Designing a nanobody against a c-type cytochrome

The target is a c-type cytochrome from Azoarcus taiwanensis, possibly just one domain of it, and the binder is a 113-residue nanobody.

Target sequence: MIAVGLSLPAAQAAEWLPTVFTFGASSAVAADIAKGEELAPRCVACHGAGGNSTIPKYPRLCGQHEEYLLKSMLAFRDGQRDDPEMAPQVMIYEDEDLAGLAAYFAAQKCE

Starting nanobody: QVQLQESGGGLVQPGGSLRLSCAASGTGARLGNAGWYRQAPGKERELVASITVGGSTYYAESVEGRFTISRDNVKNTLYLQMNSLKPEDTAMYYCRDAKSRSWGQGTQVTVSS

This is the structural model for those sequences.
């Protein structure tokens, strides 16, 4: 009488290997609010201290959304928004300068 | 990647004229919004004139009516015609391309009697 050996199937190693999405580190420009504060005095003649403009043709910047401020300044610098007054004001700046200015004005309270 | 080369500076007497040029070169070099800045000794660099890709111009109050900025997109060159020069126009003049965020090395303008 041959004893039927119980062969247990080997525990199936998971055939499923989770697909790991590896996100490469993005080289995003980090906002430096202190850099923005250093540069902000150059904006005051038109936009007011802290971006609290009192001149109707110059928008208030105080408390504006940071992403919108950055997008707008990049657009003026890069030519997507054609404005002969704002273009020259931002043409001098690097990406990190504009990121800092956007963070600075977004953090300001409107008076 | 974009290199800017200014030329046309020099010594000139008051009331004289100079024409500055800024040639852009390098792989894919096309001027974006561009301008002329100047820096006198002991002063901050200041905007003199700018021109957008669409041709809209801006002039500092101190030079309006005396200076004319222009661009030649075929030659990829920025110009500054400077007339009725005054001693206070004495400075190093720099070309700026906003698209590449490039500066030229500058050209000296000296207005002296």
């Amino acid at each position: 009488m041959i004893a039927v050996g119980l062969s247990l199937p080997a525990a199936q190693a998971a055939e499923w290997l989770p697909t790991v999405f590896t996100f490469g580190a993005s080289s995003a420009v980090a906002a430096d609010i202190a850099k923005g504060e250093e540069l902000a005095p150059r904006c005051v003649a038109c936009h007011g201290a802290g971006g609290n403009s009192t001149i109707p043709k110059y928008p208030r910047l105080c408390g504006q959304h940071e992403e919108y401020l950055l997008k707008s300044m990049l657009a003026f610098r890069d030519g997507q928004r054609d404005d002969p007054e704002m273009a020259p004001q931002v043409m001098i700046y690097e990406d990190e300068d504009l990121a800092g200015l956007a963070a600075y004005f977004a953090a300001q309270k409107c008076e | 990647q974009v290199q800017l080369q200014e030329s046309g500076g020099g010594l000139v007497q008051p009331g004289g004229s100079l024409r500055l040029s800024c040639a852009a070169s390098g792989t894919g070099a096309r001027l974006g919004n561009a301008g002329w800045y100047r820096q006198a000794p002991g002063k901050e660099r200041e905007l003199v004139a700018s021109i957008t890709v669409g041709g809209s111009t801006y002039y500092a109050e101190s030079v309006e009516g005396r200076f004319t900025i222009s661009r030649d997109n075929v030659k990829n060159t920025l110009y500054l015609q400077m007339n009725s020069l005054k001693p206070e126009d004495t400075a190093m003049y720099y070309c700026r391309d906003a698209k590449s965020r490039s500066w030229g090395q500058g050209t000296q303008v000296t207005v002296s009697s």

The site runs from target Phe76 to Glu94, across helices and loops. It combines charged residues (Arg77, Asp78, Asp82, Glu94) with nonpolar ones (Pro84, Ala87, Pro88, Met91, Ile92). Numbering is sequential along each chain and follows no antibody scheme.

All structures and binding changes here are computed, not measured in the lab. Each round makes replacements in the best design so far and is judged against it.

1. Would Ser56Phe + Arg96Ile compromise the binder's hold on the target? Prediction: Yes, the hold is expected to weaken. Binder Arg96, in CDR3, forms a salt bridge with target Glu94 and hydrogen bonds to the backbone of Met91 and Ile92, while Ser56, in CDR2, rests against target Pro84. Isoleucine cannot make those polar bonds, and phenylalanine adds bulk. The variant cannot be placed reliably on the target, and either replacement could be responsible. The starting design stays.

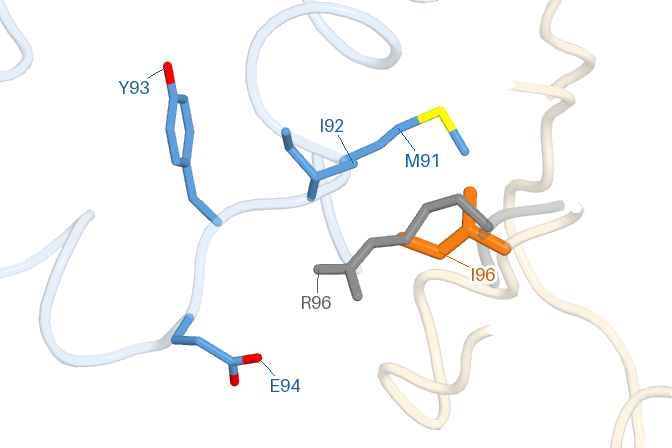
Arg96Ile near target Met91, Ile92, Tyr93 and Glu94, with the old side chain gray, the new one orange and target residues blue. Each close-up shows one of several predicted models, with close polar atoms joined by dashes; the text goes by what most predictions agree on, which may be fewer bonds.

2. Does Arg30Asn improve or worsen binding? Prediction: Neither; it looks neutral in the model. This CDR1 position makes no lasting contact with the target as either arginine or asparagine, which probably explains why its charge is dispensable. The replacement is not kept.

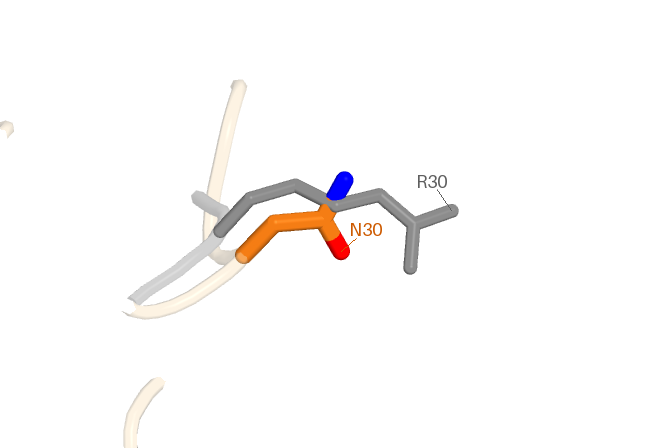
Arg30Asn, with no target residue near enough to draw.

3. Is Ser56Ala worth pursuing for binding? Prediction: Not on its own; computed binding is about unchanged. Alanine lies against target Pro84 as serine does, suggesting that the hydroxyl adds little. Nearby, binder Thr52 loses its hydrogen bond to target Asp82 at no evident cost. The starting design stays.

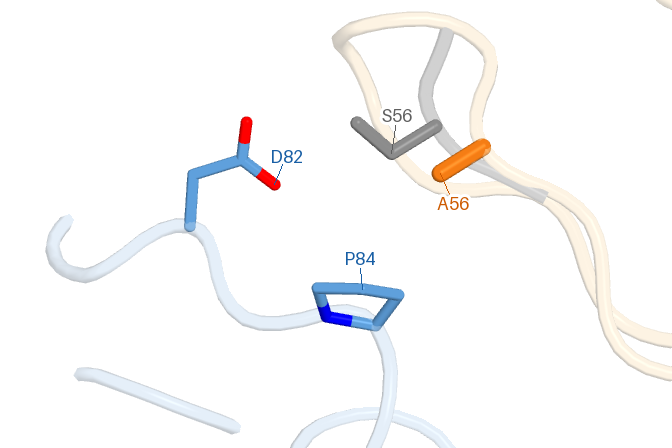
Ser56Ala beside target Asp82 and Pro84.

4. Is binding preserved with Ala34Met? Prediction: Preserved and improved, as modelled. This CDR1 residue only grazes target Met91 before and after, so the benefit is probably indirect. Binder Asn33 gains a backbone-to-backbone hydrogen bond with target Asp78, and framework Tyr37 bonds to the backbone of target Met91 as binder Arg96 gives up its own bond there. The larger side chain may adjust how its neighbours sit. Ala34Met is carried forward.

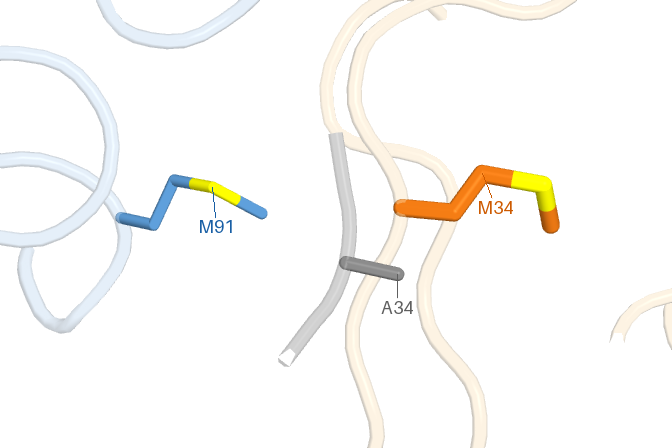
Ala34Met near target Met91.

5. Would Gly32Arg + Ser50Met loosen the binder's hold? Prediction: Unlikely; the hold is expected to tighten. In CDR1, where glycine hardly reaches target Asp78, arginine forms a salt bridge with it and lies along Gly79 and Gln80. In CDR2, serine meets only target Met91, whereas methionine also covers Ala87 and Pro88. Charge pairing and wider nonpolar contact are both plausible benefits, and this round cannot separate them. Both replacements are kept.

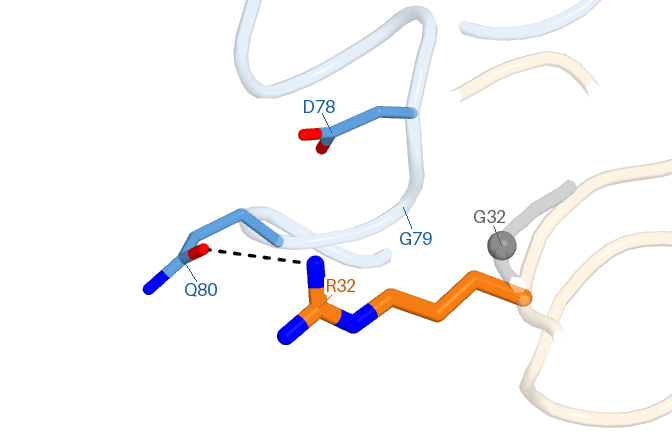
Gly32Arg beside target Asp78, Gly79 and Gln80.

6. Does Asn33Ser help or harm binding? Prediction: It greatly harms computed binding. Binder Asn33, in CDR1, hydrogen bonds to the backbone of target Phe76 and Arg77. Serine loses those bonds and only skims the surface. Although also polar, it is shorter and lacks the amide, so reach and geometry appear to matter here. Asn33 stays.

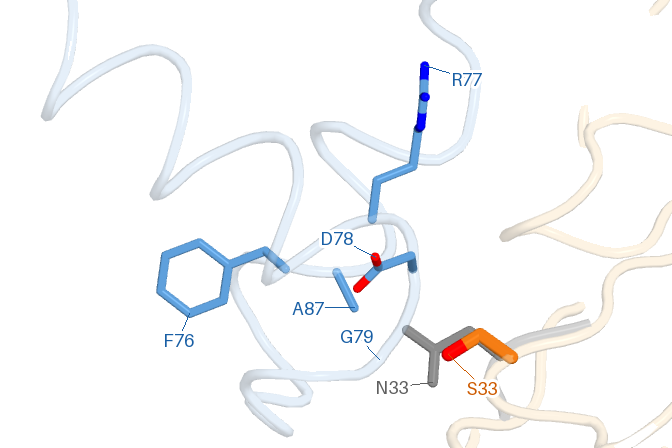
Asn33Ser among target Phe76, Arg77, Asp78, Gly79 and Ala87.

7. Is Gly35Asp + Gly54Lys worth pursuing? Prediction: No, it is predicted to bind far worse. Lys54, in CDR2, makes fuller contact with target Asp82 than glycine does, but forms no salt bridge. Asp35, in CDR1, still scarcely touches target Met91 and puts a charge beside that nonpolar side chain. Shielding a carboxylate from water could be costly, though neither replacement is tested alone. Both are dropped.

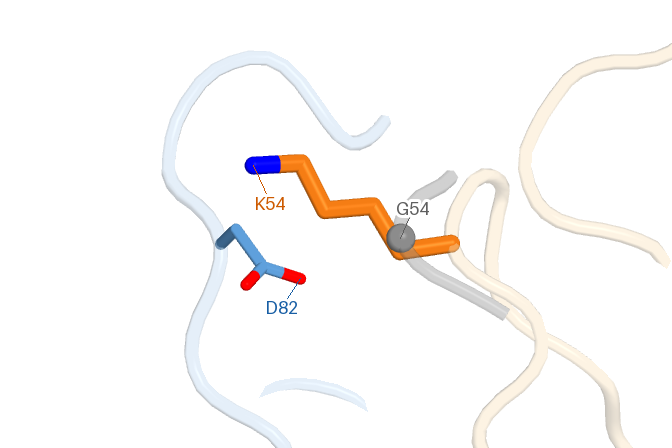
Gly54Lys beside target Asp82.

8. Is binding preserved with Met50Ser + Tyr58Asn? Prediction: No, modelled binding is reduced. Serine at binder position 50 keeps contact with target Met91 but gives up Ala87 and Pro88. Asn58, also in CDR2, still meets target Pro88, though without an aromatic ring to lay against it. Together they probably leave this nonpolar patch less well covered. Neither is kept.

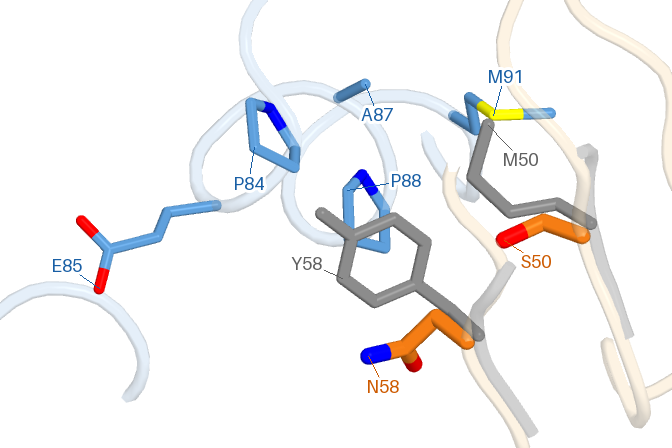
Met50Ser + Tyr58Asn facing target Pro84, Glu85, Ala87, Pro88 and Met91.

9. Would Ala98Pro compromise the hold on the target? Prediction: Yes, the expected loss is large. In CDR3, alanine touches target Met91, while proline also reaches Arg77 and Asp78, so contacts at this position do not explain the drop. Proline restricts the backbone and removes its amide hydrogen, which may distort the loop. Binder Arg32 also loses contact with target Asp78, though that need not be the cause. Ala98 stays.

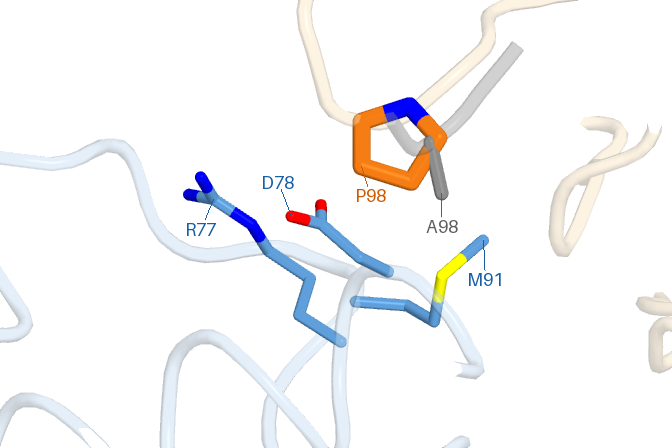
Ala98Pro beside target Arg77, Asp78 and Met91.

10. Does Gly35Ile + Thr52Met improve or worsen binding? Prediction: Neither; computed binding is about the same. Both binder positions go from marginal to real contact, Ile35 with target Met91 and Met52, in CDR2, with target Pro88 and Met91. Meanwhile binder Arg32 trades its salt bridge with target Asp78 for a hydrogen bond to the Gly79 backbone. Gains and losses may cancel, or each may be small. The pair is not kept.

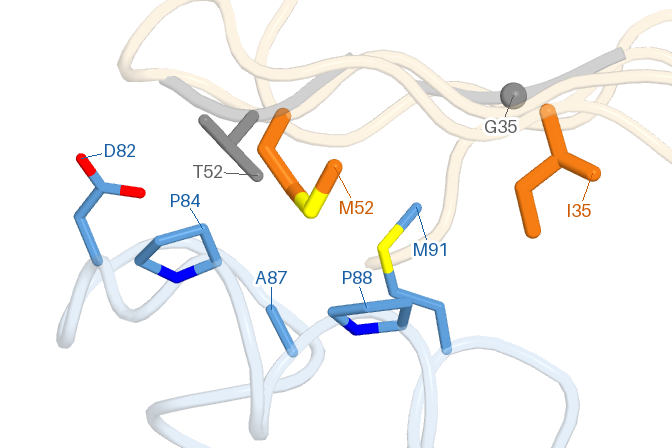
Gly35Ile + Thr52Met near target Asp82, Pro84, Ala87, Pro88 and Met91.

11. Is Arg101Gly worth taking further? Prediction: No, it is expected to bind far worse. Binder Arg101, in CDR3, forms a salt bridge with target Glu94, hydrogen bonds to the Tyr93 backbone and lies against Arg77. Glycine keeps none of this. Those interactions apparently outweigh any repulsion between the two arginines, and glycine may also slacken the loop. Arg101 stays.

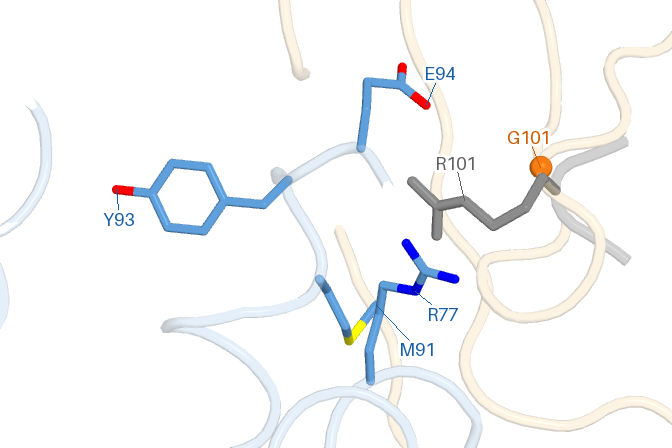
Arg101Gly near target Arg77, Met91, Tyr93 and Glu94.

12. Is binding preserved with Arg32Ile + Arg101Lys? Prediction: No, predicted binding falls sharply. Binder Ile32 only brushes target Asp78, with no salt bridge. Lys101 keeps the positive charge but pairs with target Asp95, leaving arginine's contacts with Arg77, Tyr93 and Glu94 unfilled. Charge alone may not replace arginine's broad hydrogen-bonding group, although the double replacement leaves the blame unsettled. Both are dropped.

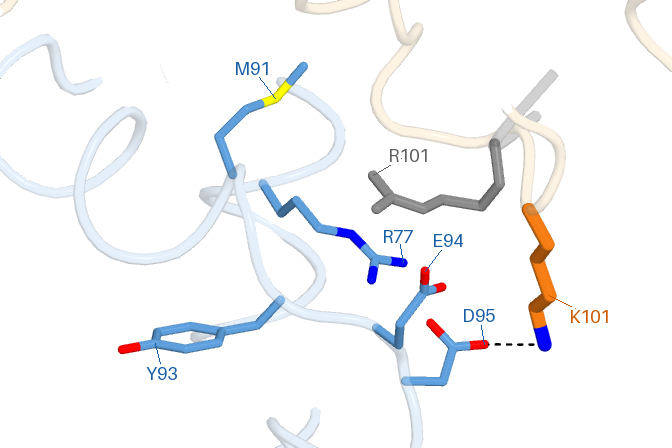
Arg101Lys near target Arg77, Met91, Tyr93, Glu94 and Asp95.

13. Would Arg32Asn + Met50Ser weaken the binder's hold? Prediction: Yes, the modelled hold is much weaker. Binder Asn32 hydrogen bonds to the backbone of target Asp78 but loses the salt bridge and the contacts with Gly79 and Gln80. Ser50 again withdraws from target Ala87 and Pro88. As in round 8, losing Met50 accompanies a drop, which suggests that it matters without isolating it. The best design so far stands.

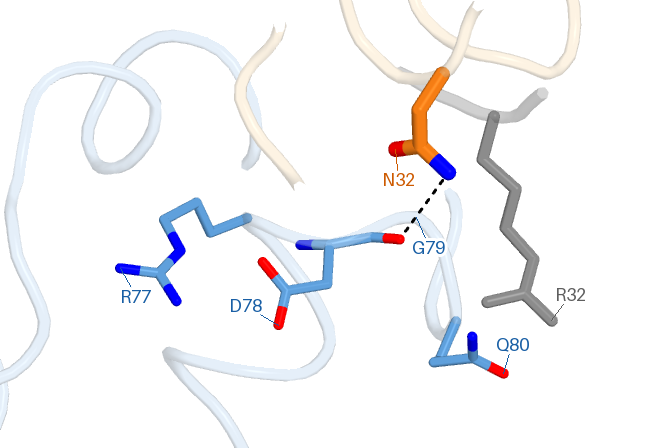
Arg32Asn beside target Arg77, Asp78, Gly79 and Gln80.

14. Does Ser56Tyr + Tyr58Phe improve or worsen binding? Prediction: It worsens computed binding. Binder Tyr56 touches target Pro84 as serine does, and Phe58 keeps target Pro88 while adding Pro84, so the contacts offer no clear reason. Both aromatic replacements at position 56 appear in poorer variants, hinting that bulk is unwelcome, but the missing Tyr58 hydroxyl could also matter. Neither is kept.

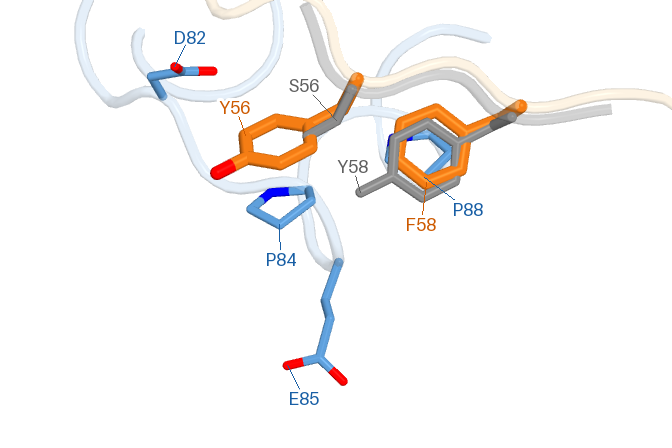
Ser56Tyr + Tyr58Phe facing target Asp82, Pro84, Glu85 and Pro88.

15. Is Gly35Met + Ser56Ala worth pursuing? Prediction: Yes, it is predicted to bind better. Binder Met35 settles against target Met91, which glycine hardly reaches, while Ala56 eases away from target Pro84. The backbone of binder Ala98 gains a hydrogen bond to target Arg77, and Arg101 gains one to the target's Met91 backbone. Binder Arg32 loses its salt bridge, which therefore seems dispensable. Since Ser56Ala is neutral in round 3, Met35 is the likelier contributor, though that test uses an earlier design. Both are carried forward.

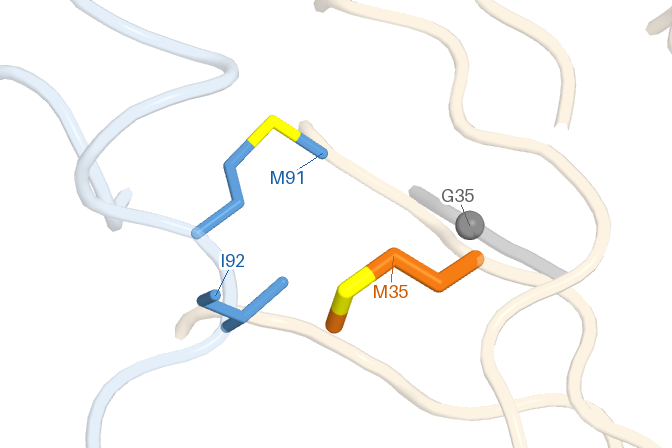
Gly35Met beside target Met91 and Ile92.

16. Is binding preserved with Asn33Leu? Prediction: No, modelled binding is greatly reduced. Leucine is close to asparagine in size, but its side chain cannot hydrogen bond to the backbone of target Phe76 and Arg77. No dependable arrangement of the complex emerges, so the new contacts are unknown. Taken with round 6, this points to a need for the amide. Asn33 stays.

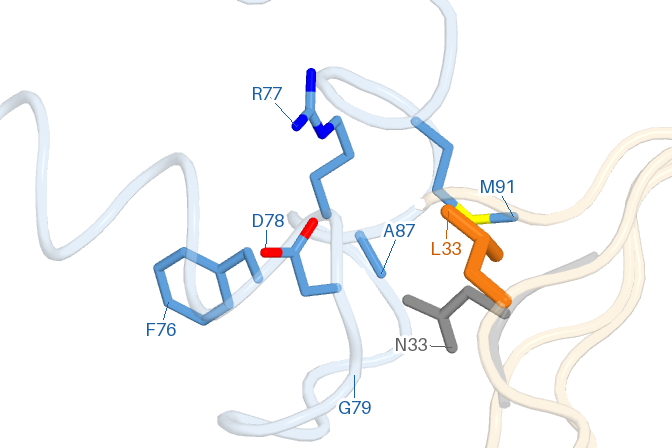
Asn33Leu, laid onto the earlier design's pose, near target Phe76, Arg77, Asp78, Gly79, Ala87 and Met91.

17. Would Arg32Tyr + Asn33Lys compromise the hold? Prediction: Yes, it is expected to suffer severely. In the best design so far, these two binder residues hydrogen bond along the target backbone from Phe76 to Gly79. The variant's position on the target is too uncertain to read contacts from. Losing Asn33 could be enough, given rounds 6 and 16, but tyrosine's share is unknown. Both are dropped.

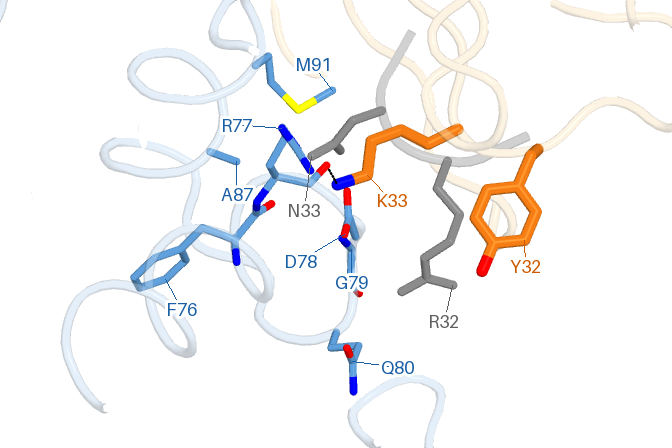
Arg32Tyr + Asn33Lys near target Phe76 through Gln80, Ala87 and Met91.

18. Does Lys99Arg help or harm binding? Prediction: Neither; computed binding is about level. At this CDR3 position, lysine and arginine both lie against target Asp78 without a salt bridge. The two long, positive side chains seem to serve equally well. Lys99 stays.

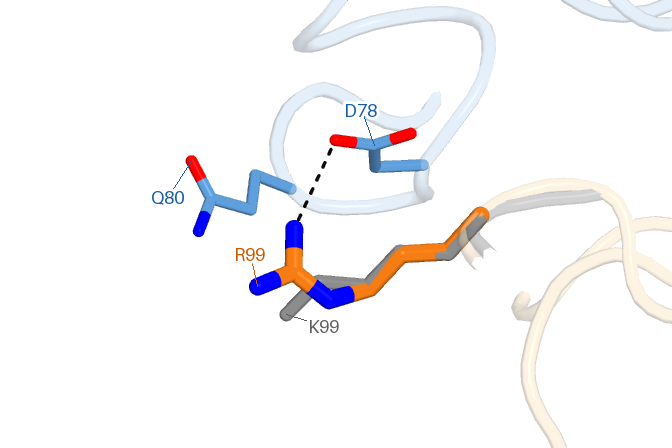
Lys99Arg beside target Asp78 and Gln80.

19. Is Arg32Leu worth pursuing? Prediction: Not for binding, which is predicted to be about unchanged. Binder Arg32 hydrogen bonds to the backbone of target Asp78 and Gly79, whereas leucine only grazes them and Gln80. Those bonds apparently add little in this design, so a visible contact need not be an important one. Arg32 stays.

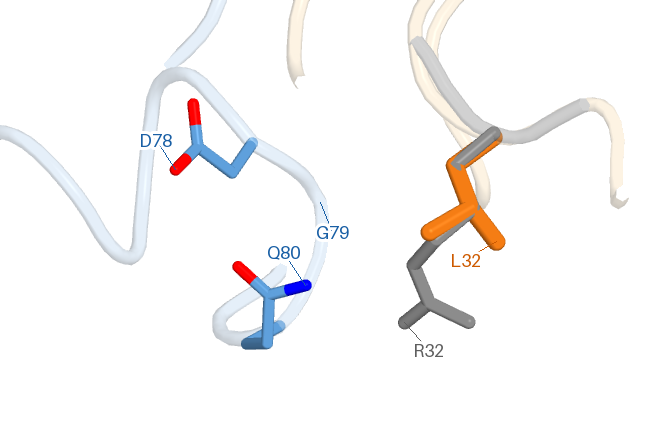
Arg32Leu beside target Asp78, Gly79 and Gln80.

The best design overall comes from round 15. It carries Gly32Arg + Ala34Met + Gly35Met + Ser50Met + Ser56Ala and is predicted to bind far better than the start, with a confidently modelled interface.

Final nanobody: QVQLQESGGGLVQPGGSLRLSCAASGTGARLRNMMWYRQAPGKERELVAMITVGGATYYAESVEGRFTISRDNVKNTLYLQMNSLKPEDTAMYYCRDAKSRSWGQGTQVTVSS

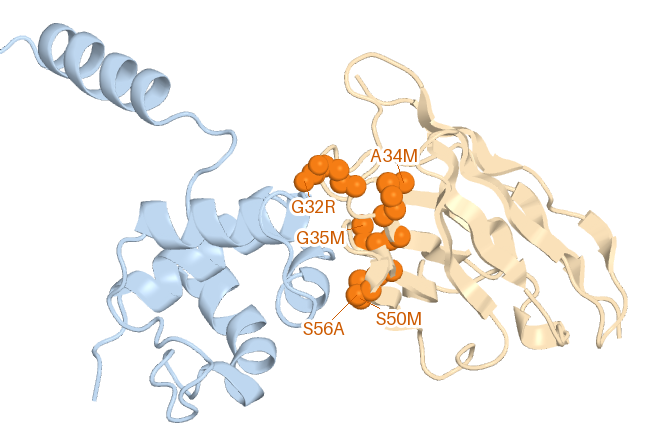
The final complex, with the target pale blue, the binder pale orange and side chains that differ from the start as orange spheres.

Against this target, the predictions favor nonpolar cover over Pro88 and Met91, flanked by precise polar contacts. The clearest requirements are binder Asn33, whose amide meets the backbone of target Phe76 and Arg77, and binder Arg101, which reaches target Glu94 and the nearby backbone. Binder Arg96 also pairs with Glu94 and looks worth keeping, though it is never replaced alone.

For the nonpolar patch, the predictions favor methionines at binder positions 35 and 50, with Tyr58 against target Pro84 and Pro88, all on evidence from paired replacements. Binder Met34 helps on its own, apparently indirectly. Small residues suit binder positions 56 and 98, while position 30 tolerates asparagine, 99 takes lysine or arginine, and 32 accepts leucine in the final design.

The predictions argue against replacing Asn33, removing the Arg101 side chain or putting proline at 98. Less certainly, they also disfavor an acidic residue at binder position 35, a return to serine at 50 and an aromatic ring at 56.